The target is a Pseudomonadota protein containing an RsuA/RluA-like pseudouridine synthase domain. Its binding site is made mostly of loops, with some helix and strand, and mixes basic side chains with hydrophobic ones.

Target sequence: MPVFHLIYQHPDFVVIDKPCGISVHKDEEAVGLTTLVAQQLDVPQVWLVHRLDKITSGLLLLALNQRAARALSLLFAEHRIQKTYLALSQHKPKKKQGLIVGDMQKARRGAWKLCPTKTNPAITRFHSINCEPNLRLFILKPQTGKTHQLRVAMKSLGSPILGDALYAGNSAKIDRTYLHAYRLQFDYQGQVFDIQSLPRCGQFFERIPLAELLVASAKE

Starting minibinder: MTKEEKKEKFKAILKEFKEKYKDVKNWNEYFKLLKEFLKEKLGEEEGEKYYNVAENELTSSDSDSIDGSEEDIEFAADSYVIIYEE

Modelled complex:
């Protein structure tokens, strides 16, 4: 019953694939994810250098020493890590590719909205591919570091993320929120890293030819 | 100041801000005030650095509130110390 999958191991950091529904922080009933990773690696601790939402699956980078924690935290803070997310929606977007830019404003019940002002905007580049009738894959490349920005960006397109209880309305029969942190690209101490992990769960991820779609998209 | 003392100081600054401005409903106004507050408390350069970290971490919250959770505040302070303190 693995809580996570180890994707890549470096002397200074590891990259895991976090399942959806698992918090990176200790919650009321469970030992936190960082503690479990430390136990599996037989190290005293690991350092959290960025976060994923509980509902989001995919790549999480964890530092193995304090010097690495500083260097990697700085890469995230300066937006020097290129991130690619995969999302599914059952709704046709207002546009199939481009740039989504705008300030974010808190709305009711913890929801957020995208504003026309651009004082300190969230910025997301994306393209999308039709998979089957009423199911579309979105390949999202945030240029700012806010995880919620992707849910809001998708909502603003008219294509709320499938299974997102907050933005998609009725999700009672959907087995997960269809947002996955697919790829991390960064330069660490002069070495280039390009780490990928496909979604491991979700009925809708399993029924589409996701690997083939991603290969075809990469030729663009 | 030790790293731990700085973490506690920076966490306390965000908690003070949250309490002082708990009635602000507009997100853009909230973060505009936060930026000025941090610059007032820490000076222009250090305040700007902390603002950039804090704005990022506080906007990741799923809560109904615009001010972030205690967990968000703690992570923001920790992140600042990790990045800017040896």
């Amino acid at each position: 019953m693995p809580v996570f999958h180890l994707i890549y191991q470096h002397p200074d950091f590891v990259v895991i694939d976090k399942p959806c529904g698992i918090s990176v922080h200790k919650d009321e009933e469970a030992v936190g994810l960082t503690t479990l990773v430390a136990q599996q690696l037989d190290v005293p601790q690991v350092w959290l250098v960025h976060r994923l939402d509980k509902i989001t699956s995919g790549l999480l980078l964890l530092a193995l020493n304090q010097r690495a924690a500083r260097a990697l935290s700085l890469l995230f803070a300066e937006h020097r890590i290129q991130k690619t997310y995969l999302a599914l929606s059952q709704h046709k977007p207002k546009k199939k590719q481009g740039l989504i830019v705008g300030d974010m404003q808190k709305a009711r019940r913890g929801a957020w909205k995208l504003c026309p002002t651009k004082t300190n905007p969230a910025i997301t580049r994306f393209h999308s591919i039709n998979c089957e009738p009423n199911l579309r894959l979105f390949i999202l490349k945030p240029q700012t570091g806010k995880t919620h920005q992707l849910r809001v960006a998708m909502k603003s397109l008219g294509s709320p993320i499938l299974g997102d209880a907050l933005y998609a309305g009725n999700s009672a029969k959907i087995d997960r929120t269809y947002l996955h942190a697919y790829r991390l690209q960064f330069d660490y101490q002069g070495q280039v890293f390009d780490i990928q992990s496909l979604p491991r769960c979700g009925q809708f991820f399993e029924r589409i030819p996701l690997a083939e779609l991603l290969v075809a998209s990469a030729k663009e | 100041m030790t790293k731990e003392e700085k973490k506690e100081k920076f966490k306390a600054i965000l908690k003070e801000f949250k309490e002082k401005y708990k009635d602000v409903k507009n997100w853009n106004e909230y973060f505009k005030l936060l930026k000025e507050f941090l610059k007032e408390k820490l000076g222009e350069e250090e305040g700007e650095k902390y603002y950039n970290v804090a704005e990022n971490e506080l906007t990741s919250s799923d809560s109904d509130s615009i001010d972030g959770s205690e967990e968000d505040i703690e992570f923001a302070a920790d992140s600042y110390v990790i990045i800017y303190e040896e």

All structures and binding changes here are computed, and none has been checked by experiment. Each mutant is compared with its parent, the best design up to that point.

What happens when the binder's third helix takes Y51Q and T59V?

The mutant comes out behind in the prediction. Neither it nor the parent can be placed reliably on the target, so contacts offer no explanation.

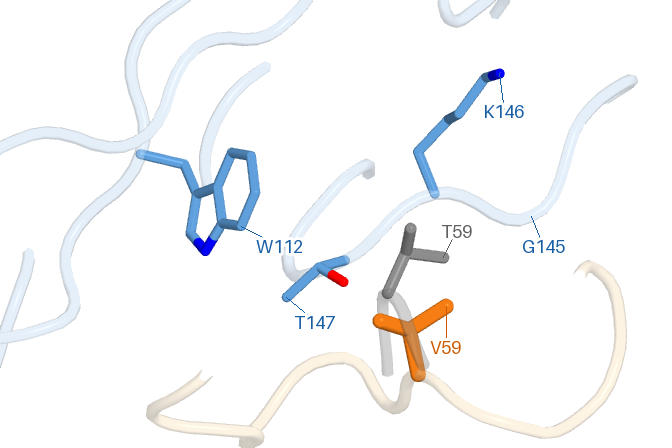
T59V is shown near target Trp112 and Thr147, with the old side chain gray, the new one orange and target residues blue. Here and below, any dashes link polar atoms that lie close in one sampled model; some don't hold up in repeat predictions, and the text doesn't count them.

How does E57Y in helix 3 fare alongside the loop mutation I66L?

Predicted binding is about the same, and the starting design remains the parent. The binding mode is still uncertain, which leaves the role of both positions open.

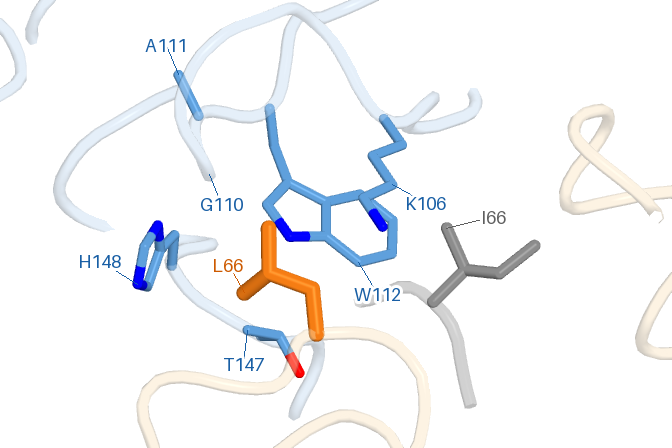
I66L is overlaid on the mutant's pose near target Lys106, Trp112 and His148.

What does W27Q do in helix 2?

It is expected to reduce affinity and is dropped. Glutamine has much less nonpolar surface than tryptophan, but without a dependable pose for either design, lost packing is only a guess.

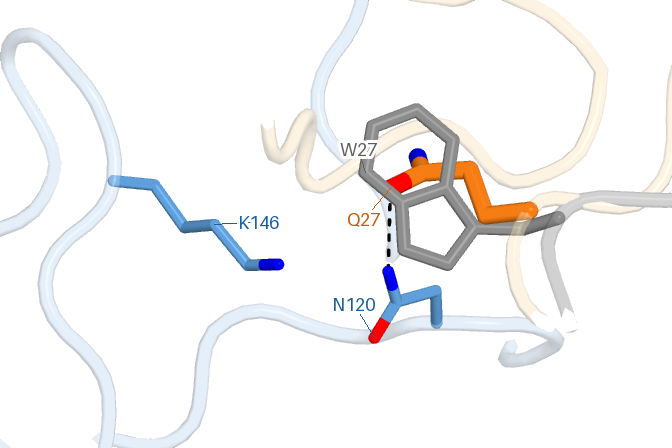
W27Q is overlaid on the mutant's pose beside target Asn120 and Lys146.

What follows from combining K3F in helix 1 with S63E in a loop?

The pair is predicted to strengthen binding and is carried forward. The binder now has a well-defined pose, in which its Phe3 rests against target Gln66 and its Glu63 grazes target Arg109 and Gly110. Both the ring's packing and an acid near an arginine could help, though this mutant cannot separate them.

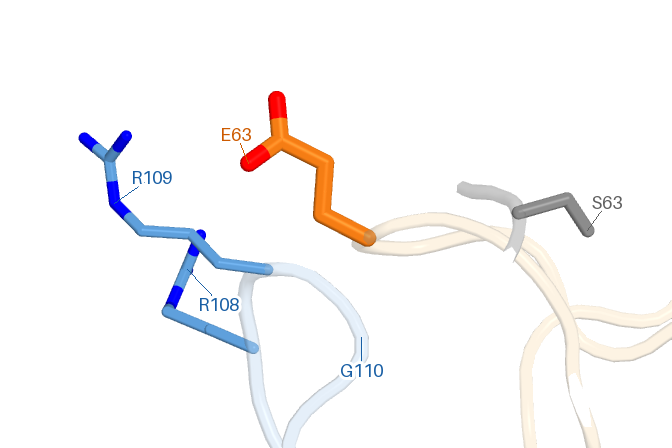
S63E is overlaid on the mutant's pose near target Arg108, Arg109 and Gly110.

How does the binder respond to F75E in helix 4?

It falls far behind in the prediction. The parent's Phe75 lies against target Leu48, His50 and Arg51, whereas the mutant has no reliable placement. A carboxylate probably cannot replace the ring's broad packing surface, even with an arginine nearby.

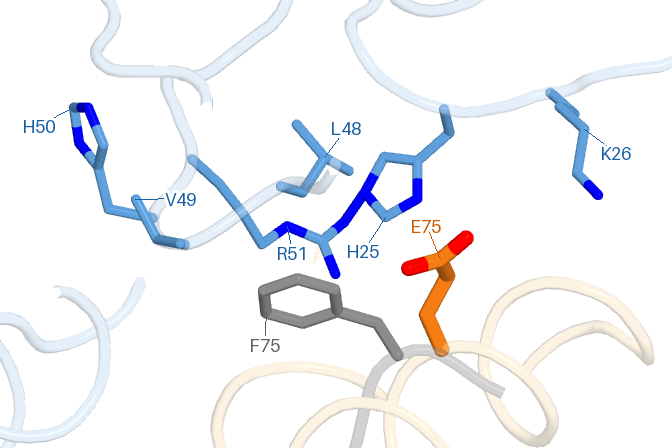
F75E is shown with target Leu48, Val49, His50 and Arg51.

What comes of lengthening an amide in helix 3 through N56Q?

This mutation is expected to enhance affinity, and it joins the parent. Binder Asn56 hydrogen-bonds to the backbone of target Gly145 and has a backbone hydrogen bond with target Thr147. Gln56 keeps both and adds another bond to Thr147, suggesting that the extra methylene gives the amide better reach.

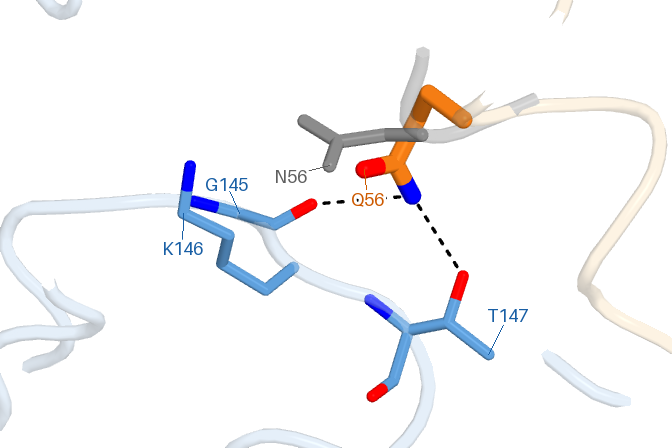
N56Q is shown beside target Gly145, Lys146 and Thr147.

What if that position then takes Q56E, together with I83F in helix 4?

Binding is predicted to weaken greatly, and the pose becomes uncertain. In the parent, Gln56 bonds to target Gly145 and Thr147, while Ile83 touches target Ser73 and makes a backbone hydrogen bond with target Arg70. Glutamate lacks the amide's hydrogen-bond donor, and phenylalanine may crowd the target helix. Either or both could be responsible.

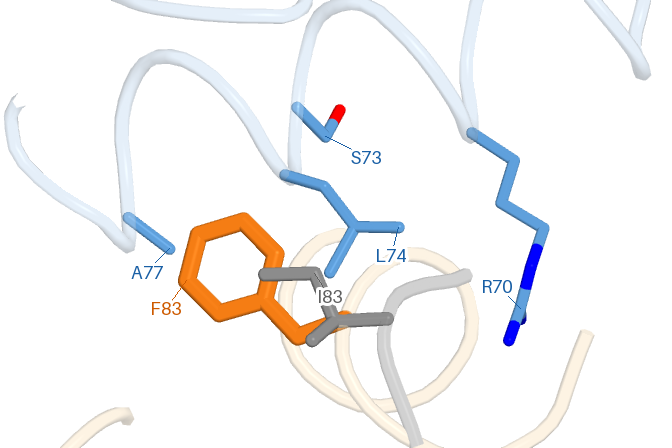
I83F is overlaid on the parent's pose near target Arg70, Ser73 and Leu74.

Does exchanging one ring for another with F3H matter?

Yes, the mutant comes out behind in the prediction. Binder Phe3 sits against target Gln66, but His3 hardly reaches it. The smaller, more polar ring seems to cover this spot less well, and Phe3 stays.

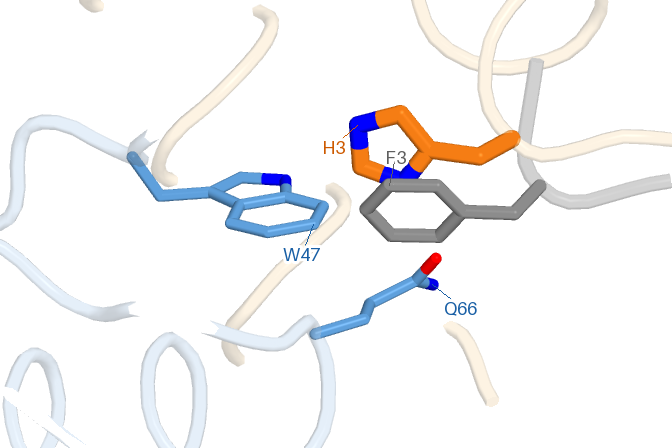
F3H is shown with target Trp47 and Gln66.

What is the effect of D78F in helix 4?

It is expected to enhance affinity greatly and is kept. Binder Asp78 has no lasting contact with the target, while Phe78 packs against target Trp47. The likely benefit is that an aromatic ring buries nonpolar surface that a small, hydrated acid leaves exposed.

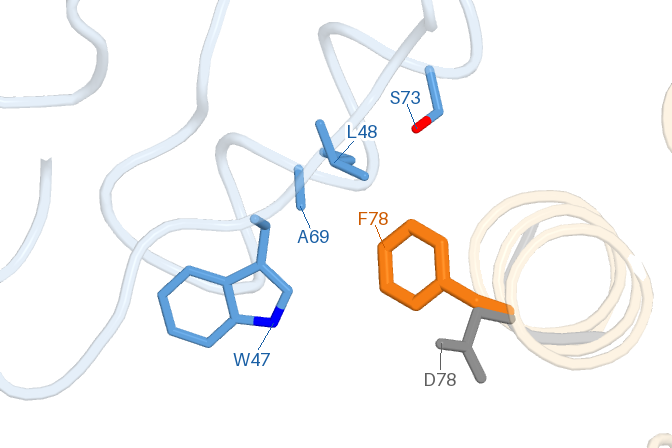
D78F is shown among target Trp47, Leu48, Ala69 and Ser73.

How do E55D in helix 3 and E85Q near the binder's C-terminus perform together?

They are predicted to weaken binding, so neither is retained. Binder Asp55 gains a hydrogen bond to target Asn120 where Glu55 has no stable partner, and position 85 makes no persistent contact in either form. These contacts do not explain the loss, and they show that an added hydrogen bond is no guarantee of improvement.

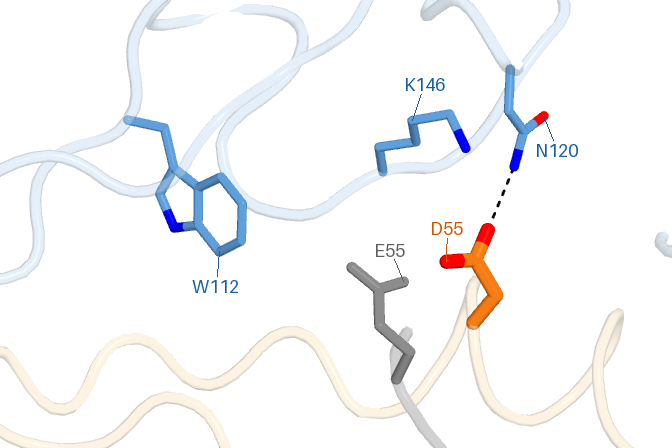
E55D is shown near target Trp112, Asn120 and Lys146.

What about putting a positive charge in helix 4 with F75R?

Predicted affinity drops sharply. The parent's Phe75 spans target Leu48, Val49, His50 and Arg51, and with arginine the binder no longer docks convincingly. Since both charges fare badly here, loss of the hydrophobic ring is the simplest shared explanation.

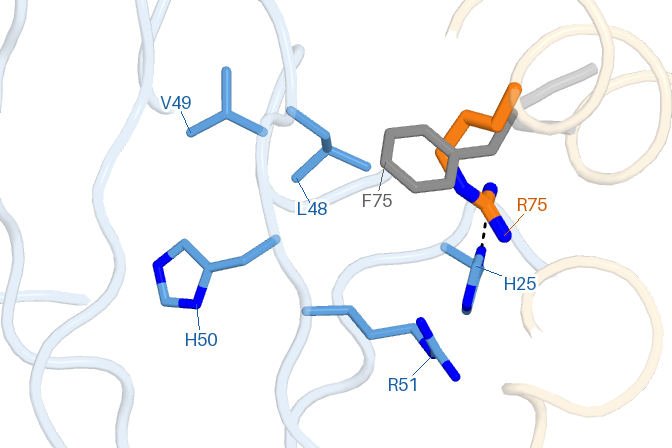
F75R is shown with target His25, Leu48, His50 and Arg51.

Where does a mutant with E57Q in helix 3 and D62R in the following loop rank?

It comes out far behind in the prediction, with a shifted pose. Binder Gln57 keeps the backbone hydrogen bond to target Arg51 but loses Glu57's salt bridge to it. Binder Asp62, although close to the like charge of target Asp53, hydrogen-bonds to target His148 and pairs with target Arg151. Arg62 gives up those bonds and lies against the positively charged target Arg51. Poorer charge matching is a plausible cause, but neither mutation is tested alone.

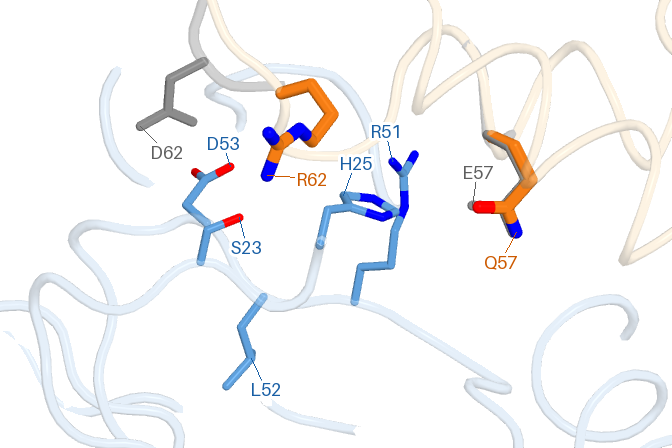
D62R and E57Q are overlaid on the mutant's pose near target His25, Arg51 and Asp53.

What does the hydrophobic substitution W27L do in helix 2?

It is expected to reduce affinity substantially. Binder Trp27 and Leu27 both contact target Lys106 and Trp112, so the partners alone do not account for the difference. The broad indole may cover them more fully, which would also fit the result with glutamine.

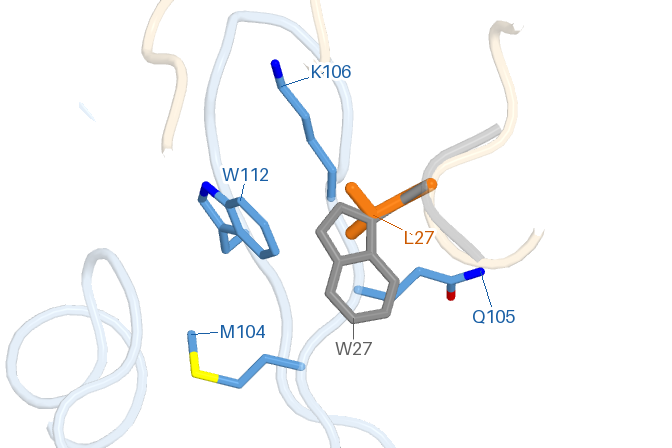
W27L is overlaid on the mutant's pose beside target Lys106 and Trp112.

How does Q56D in helix 3 compare with the parent?

The prediction puts it far behind. In this parent, Gln56 shows only its backbone hydrogen bond to target Thr147. Asp56 loses that bond and merely brushes target Lys146 and Thr147. A new backbone bond between binder Ser65 and target Lys106 evidently does not compensate. A neutral amide appears to suit this loop better than an acid, consistent with the mutant carrying Q56E.

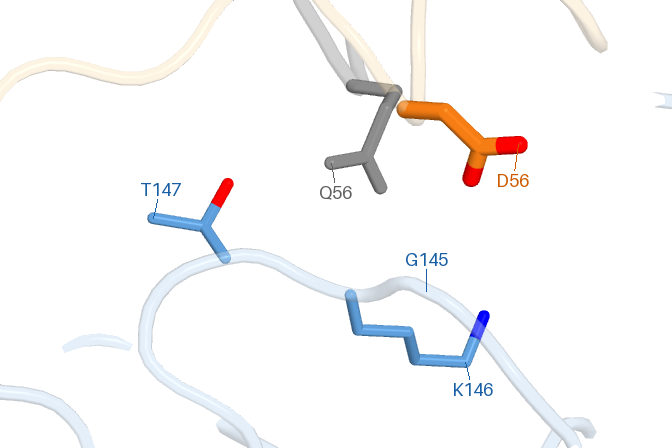
Q56D is shown beside target Gly145, Lys146 and Thr147.

What results from placing phenylalanines in helices 2 and 3 with W27F and T59F?

The pair is predicted to weaken binding severely. Binder Phe27 still meets target Lys106 but trades target Trp112 for Ala107. Binder Phe59 preserves Thr59's contact with target Trp112 while losing both hydrogen bonds to target Thr147. Binder Asn28 gains a contact with target Gln105. The missing indole, the missing hydroxyl or both may underlie the decline.

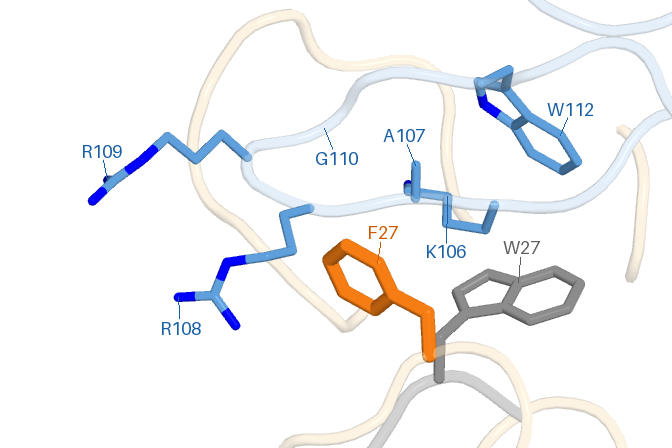
W27F is shown with target Lys106, Ala107 and Trp112.

The best design overall carries K3F, N56Q, S63E and D78F. It has a confidently modelled interface and comes out far ahead of the start in the prediction.

Final sequence: MTFEEKKEKFKAILKEFKEKYKDVKNWNEYFKLLKEFLKEKLGEEEGEKYYNVAEQELTSSDEDSIDGSEEDIEFAAFSYVIIYEE

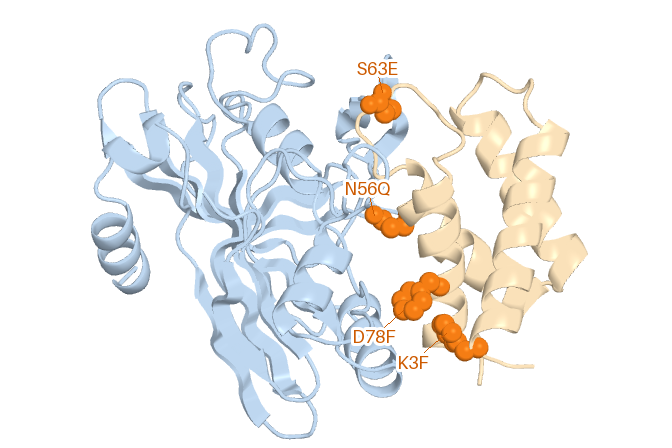
The final complex shows the target in pale blue and the binder in pale orange, with side chains that differ from the start as orange spheres.

Against this target, the predictions favor a hydrophobic face on binder helix 4: Phe75 over target Leu48 through Arg51, Phe78 against target Trp47, and Ile82 and Ile83 along the target helix around Arg70. Binder Phe3 adds packing at target Gln66, and tryptophan is the best residue tried at binder position 27, facing target Lys106 and Trp112.

The favored polar contacts come from neutral Gln56 and Thr59 on the binder, both bonded to target Thr147, and from acids that meet the target's arginines. Binder Glu57 and Asp72 pair with target Arg51, and binder Asp62 with target Arg151. Of these polar positions, only 56 is varied alone.

The predictions disfavor a charge at binder position 75, an acid at 56 or 78, a smaller side chain at 27 and histidine at 3. Paired mutations also suggest caution about removing the acids at 57 and 62 or putting bulky rings at 59 and 83.